# Shaping a minibinder against a Planctomycetales transport-associated protein

The binder covers a mostly helical surface on a transport-associated protein from Planctomycetales, where exposed aromatic side chains lie beside a methionine and several polar and charged residues. Two helices of the 75-residue minibinder rest on this patch.

Target sequence: MEALAPACALVDHVHGLLSQSPHIAPRDLQVIADEGAVRLHGTVGSFFQKQMAQELLRRVDGVERIENLLQVNW

Starting binder: NNAGANGPPTAELIAAYNAAAQYEAAVEAGQLPPAKRLYRRLKRVRKRLRRSKRPVKRMILRLVRKVIRLIELLF

Modelled complex:
Amino acid sequence: MEALAPACALVDHVHGLLSQSPHIAPRDLQVIADEGAVRLHGTVGSFFQKQMAQELLRRVDGVERIENLLQVNW
Amino acid sequence: NNAGANGPPTAELIAAYNAAAQYEAAVEAGQLPPAKRLYRRLKRVRKRLRRSKRPVKRMILRLVRKVIRLIELLF
């Protein structure tokens, strides 16, 4: 049985998921994980994309709280 | 691609979401933007989405309802 993924693996997974999403398309994405909290920094093109990033992460094991600090840059 | 249970909403619904979110952000920044056209638009979107069970459309409906209420409290 595999133990819970370490914070580095969670960060890499979340970063990959968001960076590869055609619906979100973030720029300068930074992901910080600490004890089940995930903090997002970077830029997206709309408020919808900002909220979609948060909705996508709700499906990820190990993400208990999301601090969505993505900036909307038009 | 059907993107599972949460396929993307139409461009019209996305635009309504963004307009509602921009209004809310402006009010949080202490502004009072004109709301008449937005209010009518959001009420039409609310009516359209009222019975949807799709998660992304429910997400849109949640914000639309919030901003309708916000406009009604301010005016």
């Amino acid at each position: 049985m595999e133990a819970l993924a370490p914070a580095c693996a969670l960060v890499d997974h979340v970063h990959g998921l968001l960076s590869q999403s055609p619906h979100i398309a973030p720029r300068d994405l930074q992901v910080i994980a600490d004890e089940g909290a995930v903090r997002l920094h970077g830029t997206v093109g709309s408020f919808f994309q900002k909220q979609m990033a948060q909705e996508l992460l709700r499906r990820v094991d190990g993400v208990e709280r999301i601090e969505n600090l993505l900036q909307v840059n038009w | 691609n059907n993107a599972g249970a949460n396929g993307p909403p139409t461009a019209e619904l996305i635009a309504a979401y963004n307009a509602a979110a921009q209004y809310e952000a402006a009010v949080e920044a202490g502004q009072l933007p004109p709301a008449k056209r937005l209010y009518r638009r959001l009420k039409r979107v609310r009516k359209r989405l009222r019975r949807s069970k799709r998660p992304v459309k429910r997400m849109i409906l949640r914000l639309v309802r919030k901003v309708i209420r916000l406009i009604e409290l301010l005016f």

Every structure and every effect on binding described here comes from computation, not experiment. Each mutant carries one substitution in the best design so far, which stays unchanged unless a substitution is said to be kept.

## Mutant 1

Problem: Binder V56, in helix 3, packs against target F48 and M52. What does V56->I do to predicted binding?

Solution: It is about unchanged. Isoleucine touches the same pair, suggesting that its extra carbon fits but adds little. A salt bridge also appears between binder R62 and target E55, with no evident benefit.

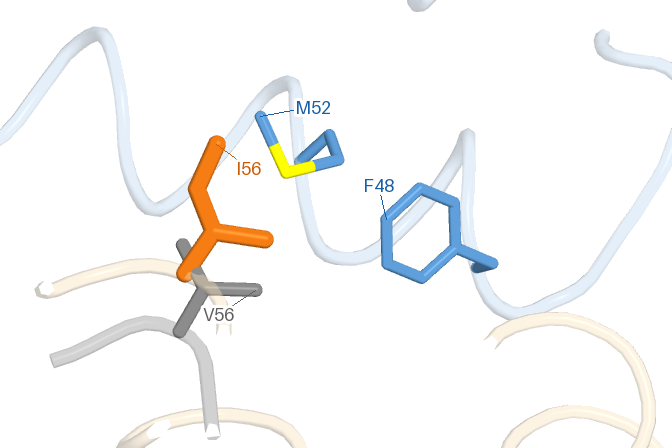
V56->I beside target F48 and M52, with the old side chain gray, the new one orange and target residues blue. In every panel, a dashed line is a polar contact in that particular model; a bond that most other predictions lack is treated as absent in the text.

## Mutant 2

Problem: Binder I14, in helix 1, leans on target F48. How would a binder carrying I14->W be expected to fare?

Solution: Much worse. The model finds no reliable placement for it, perhaps because tryptophan is too bulky for the space beside target F48.

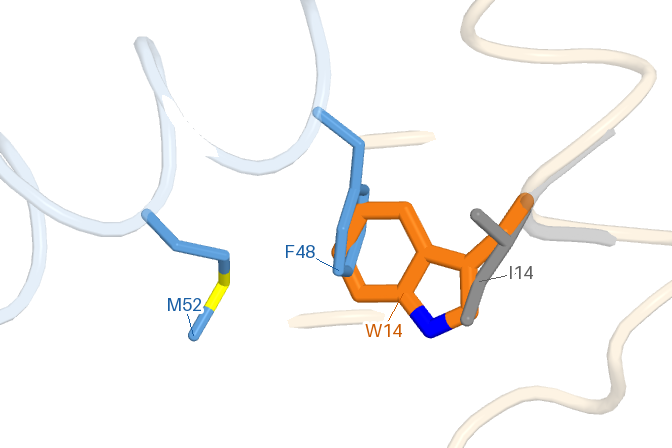
V­ariant I14->W overlaid on the earlier pose, with target F48 and M52.

## Mutant 3

Problem: Binder V56 sits against target F48 and M52. Is V56->E a predicted gain, loss or wash?

Solution: A large loss, with no dependable bound pose. Pressing a charge against two nonpolar side chains probably strips it of water without offering a partner.

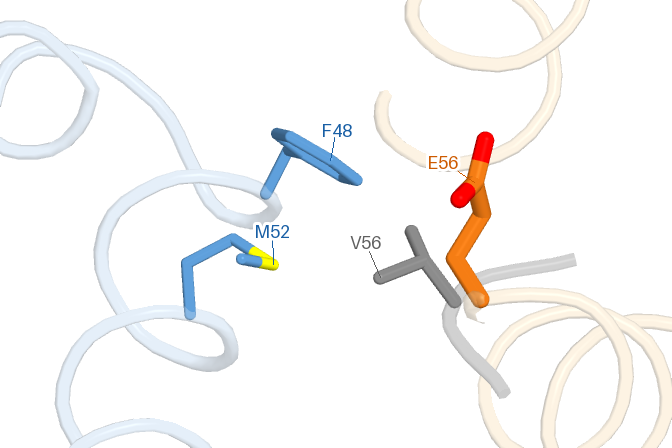
V56->E overlaid on the earlier pose, with target F48 and M52.

## Mutant 4

Problem: Binder A5, in the opening loop, has no lasting target contact. Does A5->E hurt predicted binding?

Solution: No, it is essentially neutral, probably because glutamate also stays clear of the target. Binder R62 again pairs with target E55 without a clear payoff.

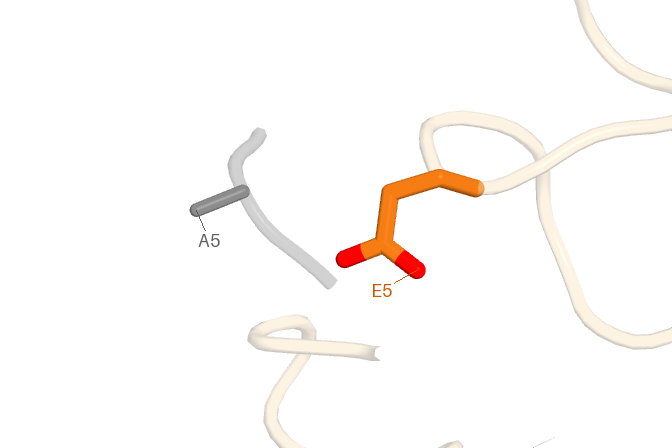
A5->E, with the old binder overlaid on the new pose and no target residue nearby.

## Mutant 5

Problem: Binder K57, in helix 3, makes no steady contact with the target. How does modelled binding respond to K57->L?

Solution: It hardly changes. Leucine finds no partner either, so the added hydrophobic surface seems to go unused.

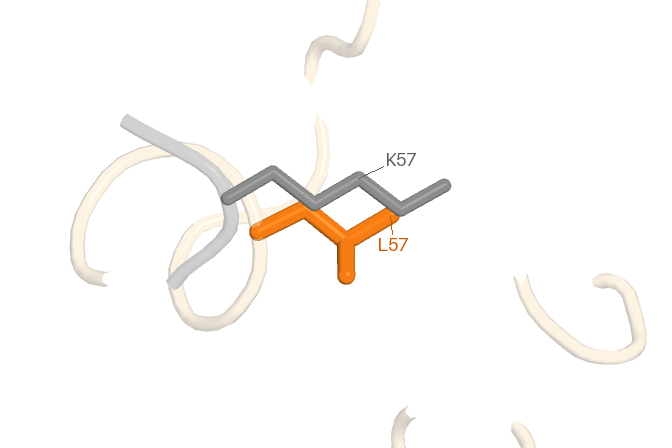
K57->L, with no target residue close enough to draw.

## Mutant 6

Problem: Binder Y17, in helix 1, lies against target F47, F48 and Q51. How would Y17->F be expected to compare with the best design so far?

Solution: Far worse, and its placement becomes uncertain. Only the hydroxyl is removed, which suggests that this group matters, although no hydrogen bond is identified to explain why.

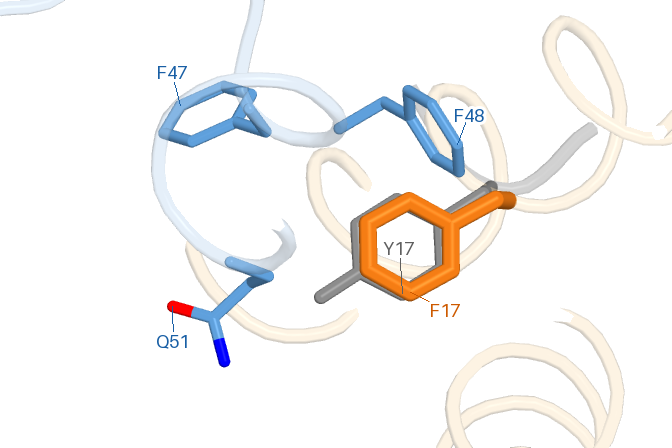
Y17->F with target F47, F48 and Q51.

## Mutant 7

Problem: Binder A25, in helix 1, touches target F47. In the prediction, is A25->F a gain, loss or wash?

Solution: A large gain, and the substitution is kept. Phenylalanine retains the contact with target F47 and reaches target W74, in a loop. Its ring likely covers aromatic surface that a methyl group cannot reach.

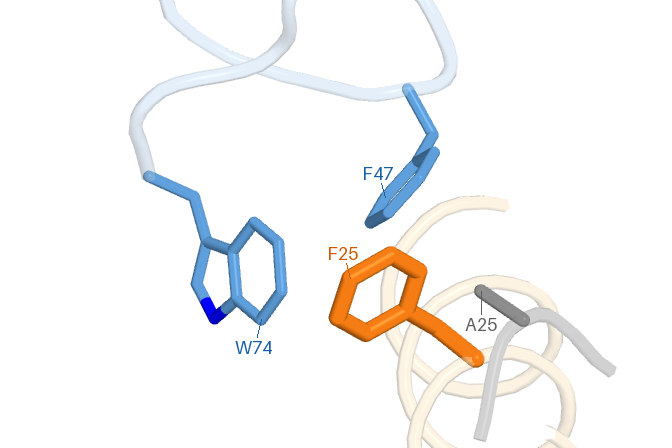
A25->F with target F47 and W74.

## Mutant 8

Problem: Binder F75, at the C-terminus, has no stable target contact. Is F75->Q expected to harm binding?

Solution: Yes, severely, and no credible pose emerges. Interface contacts do not explain this; the ring might support the binder's own fold.

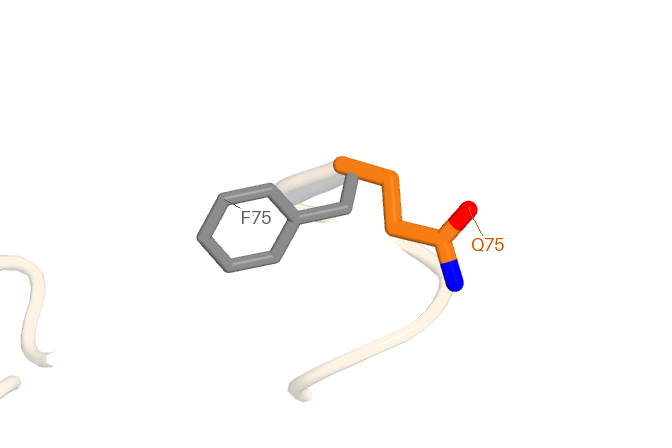
F75->Q overlaid on the earlier pose, with no target residue nearby.

## Mutant 9

Problem: Binder R50, in helix 2, does not consistently touch the target. What follows from R50->K for predicted binding?

Solution: It becomes much weaker, and the binder cannot be placed reliably. The positive charge is preserved, and the contacts offer no explanation.

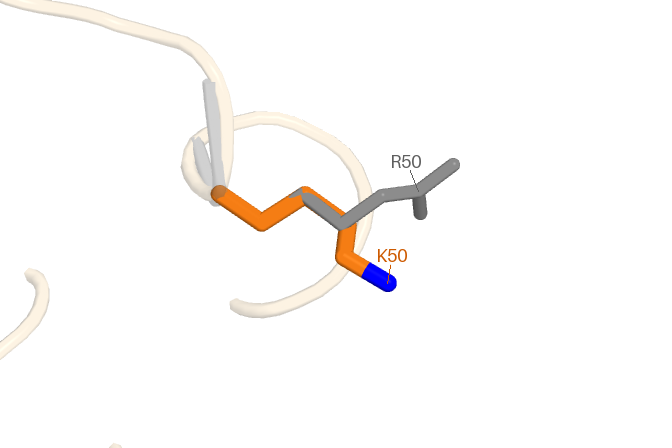
R50->K overlaid on the earlier pose, with no target residue nearby.

## Mutant 10

Problem: Binder V56 still meets target F48 and M52. Where would V56->L be expected to stand against the best design so far?

Solution: About level. Leucine keeps both contacts, while binder P9 loses touch with target F48. In this design, a slightly larger nonpolar residue appears tolerable but unrewarded.

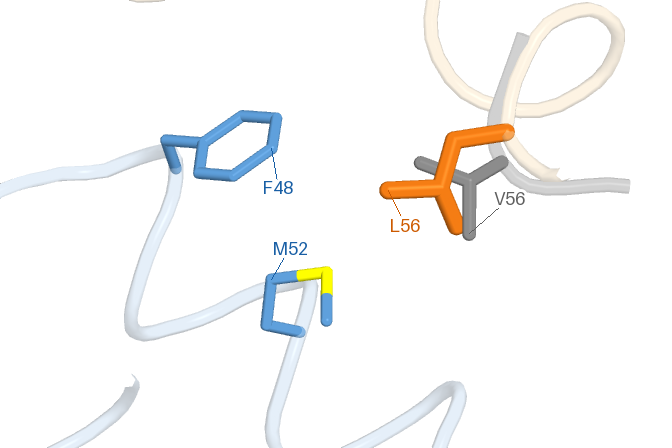
V56->L with target F48 and M52.

## Mutant 11

Problem: Binder R62, in helix 3, only grazes target E55. Does R62->L compute as a gain, loss or wash?

Solution: A heavy loss, leaving the pose in doubt. Leucine may suit this charged edge poorly, though so faint a contact hardly accounts for the size of the drop.

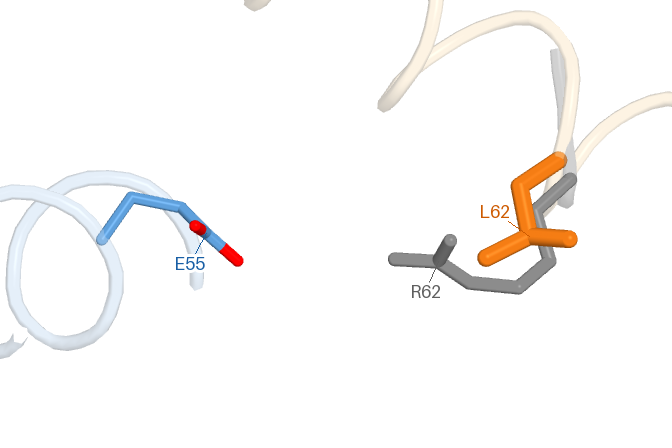
R62->L with target E55.

## Mutant 12

Problem: Binder P55, in helix 3, has no regular target contact. Does modelled binding suffer with P55->N?

Solution: No, it improves, and the substitution joins A25->F in the best design so far. Asparagine brushes target R59, while binder P9 leaves target F48. The new contact is slight, so freeing the backbone from proline's constraints may also contribute.

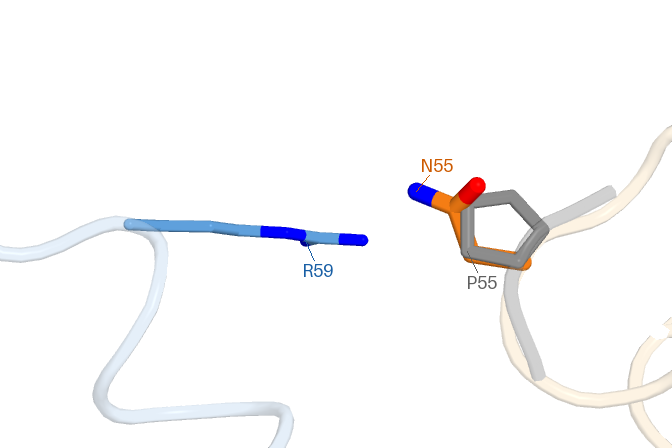
P55->N with target R59.

## Mutant 13

Problem: Binder Y17 spans target F47, F48 and Q51. What effect is Y17->Q predicted to have on binding?

Solution: It weakens sharply, with no trustworthy pose. Glutamine offers polarity without a ring, and phenylalanine offered a ring without polarity, so the site seems to need both features of tyrosine.

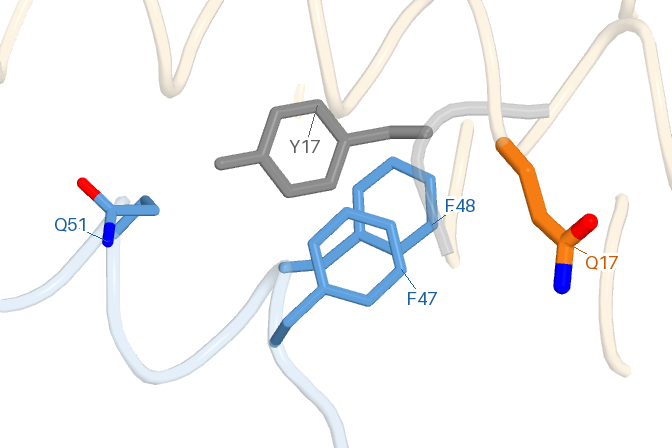
Y17->Q with target F47, F48 and Q51.

## Mutant 14

Problem: Binder Q22, in helix 1, now rests against target F47 and W74. How would a binder with Q22->R be expected to perform?

Solution: Much worse. Arginine touches the same two rings, so the contacts alone do not explain it. Its charge or extra length may be unwelcome here.

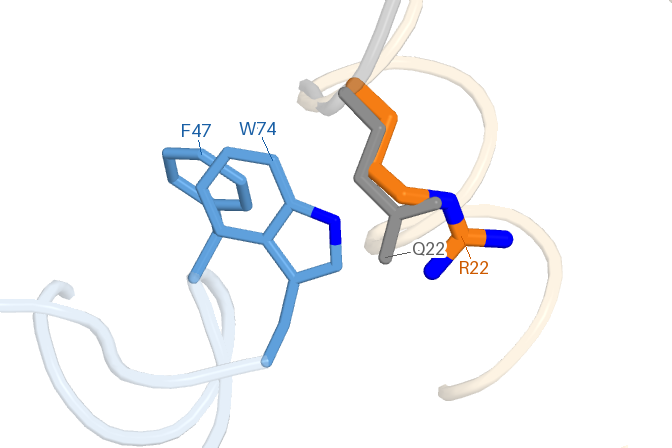
Q22->R with target F47 and W74.

## Mutant 15

Problem: Binder V56 contacts target F48 and M52 in a design that now carries F25 and N55. Is V56->I a predicted gain, loss or wash here?

Solution: A large loss, without a convincing pose, although it was neutral in the starting binder. The kept substitutions, one directly adjacent, may have altered the fit so that isoleucine is no longer accommodated.

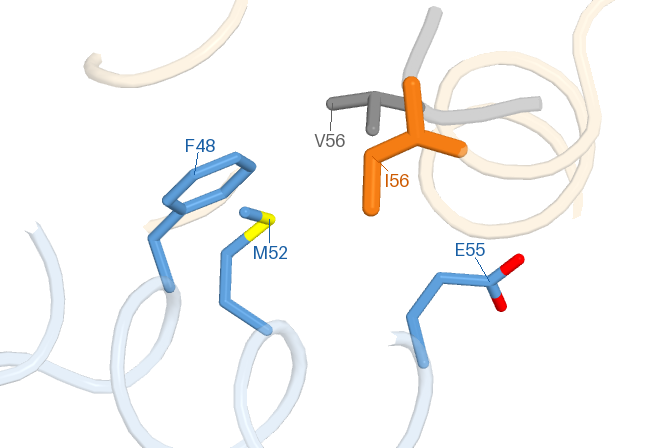
V56->I with target F48, M52 and E55.

## Mutant 16

Problem: Binder A21, in helix 1, sits against target F47. Is A21->V predicted to impair binding?

Solution: Yes, greatly, and the bound arrangement becomes uncertain. Valine's branched side chain may crowd target F47, and it also favors helices less than alanine does.

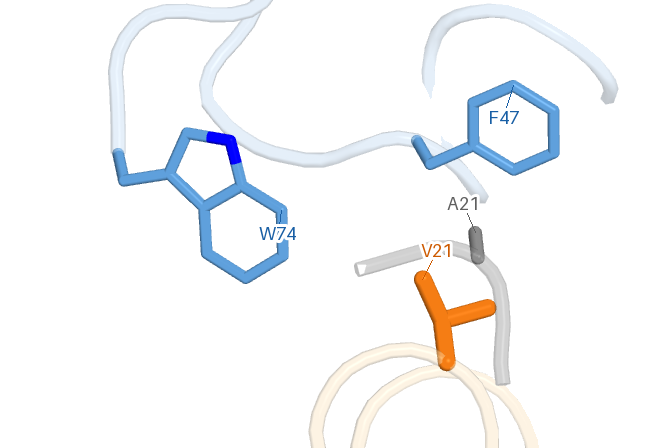
A21->V with target F47 and W74.

## What this target wants

The best design overall combines A25->F and P55->N. It is predicted to bind far better than the start, and its interface is modelled with confidence.

Final binder: NNAGANGPPTAELIAAYNAAAQYEFAVEAGQLPPAKRLYRRLKRVRKRLRRSKRNVKRMILRLVRKVIRLIELLF

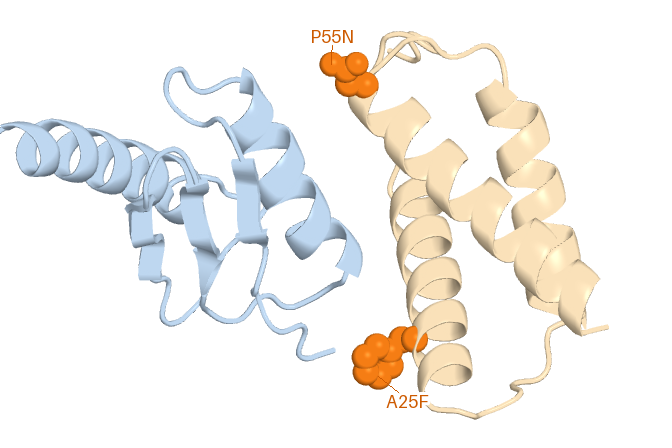
The final complex, with the target pale blue, the binder pale orange and side chains that differ from the start as orange spheres.

The predictions favor close packing around target F47 and F48. On binder helix 1, they favor a moderately sized nonpolar residue at position 14, tyrosine at 17, a small alanine at 21, neutral glutamine at 22 and an aromatic ring at 25 that bridges target F47 and W74. Binder N18, never varied, hydrogen-bonds to the backbone of target F47 and F48.

On binder helix 3, nonpolar V56, M59 and I60 cover target F48, with the first two also reaching target M52; only V56 was varied, and valine is the safest choice there. Asparagine is preferred to proline at binder position 55. Binder R62 fares better than leucine, despite ending up near the like charge of target R58.

The predictions argue against extra bulk at binder positions 14 and 21, and against glutamate at 56 or arginine at 22. They also favor retaining binder R50 and F75, which lack steady target contacts, and rechecking any neutral substitution once the surrounding design changes.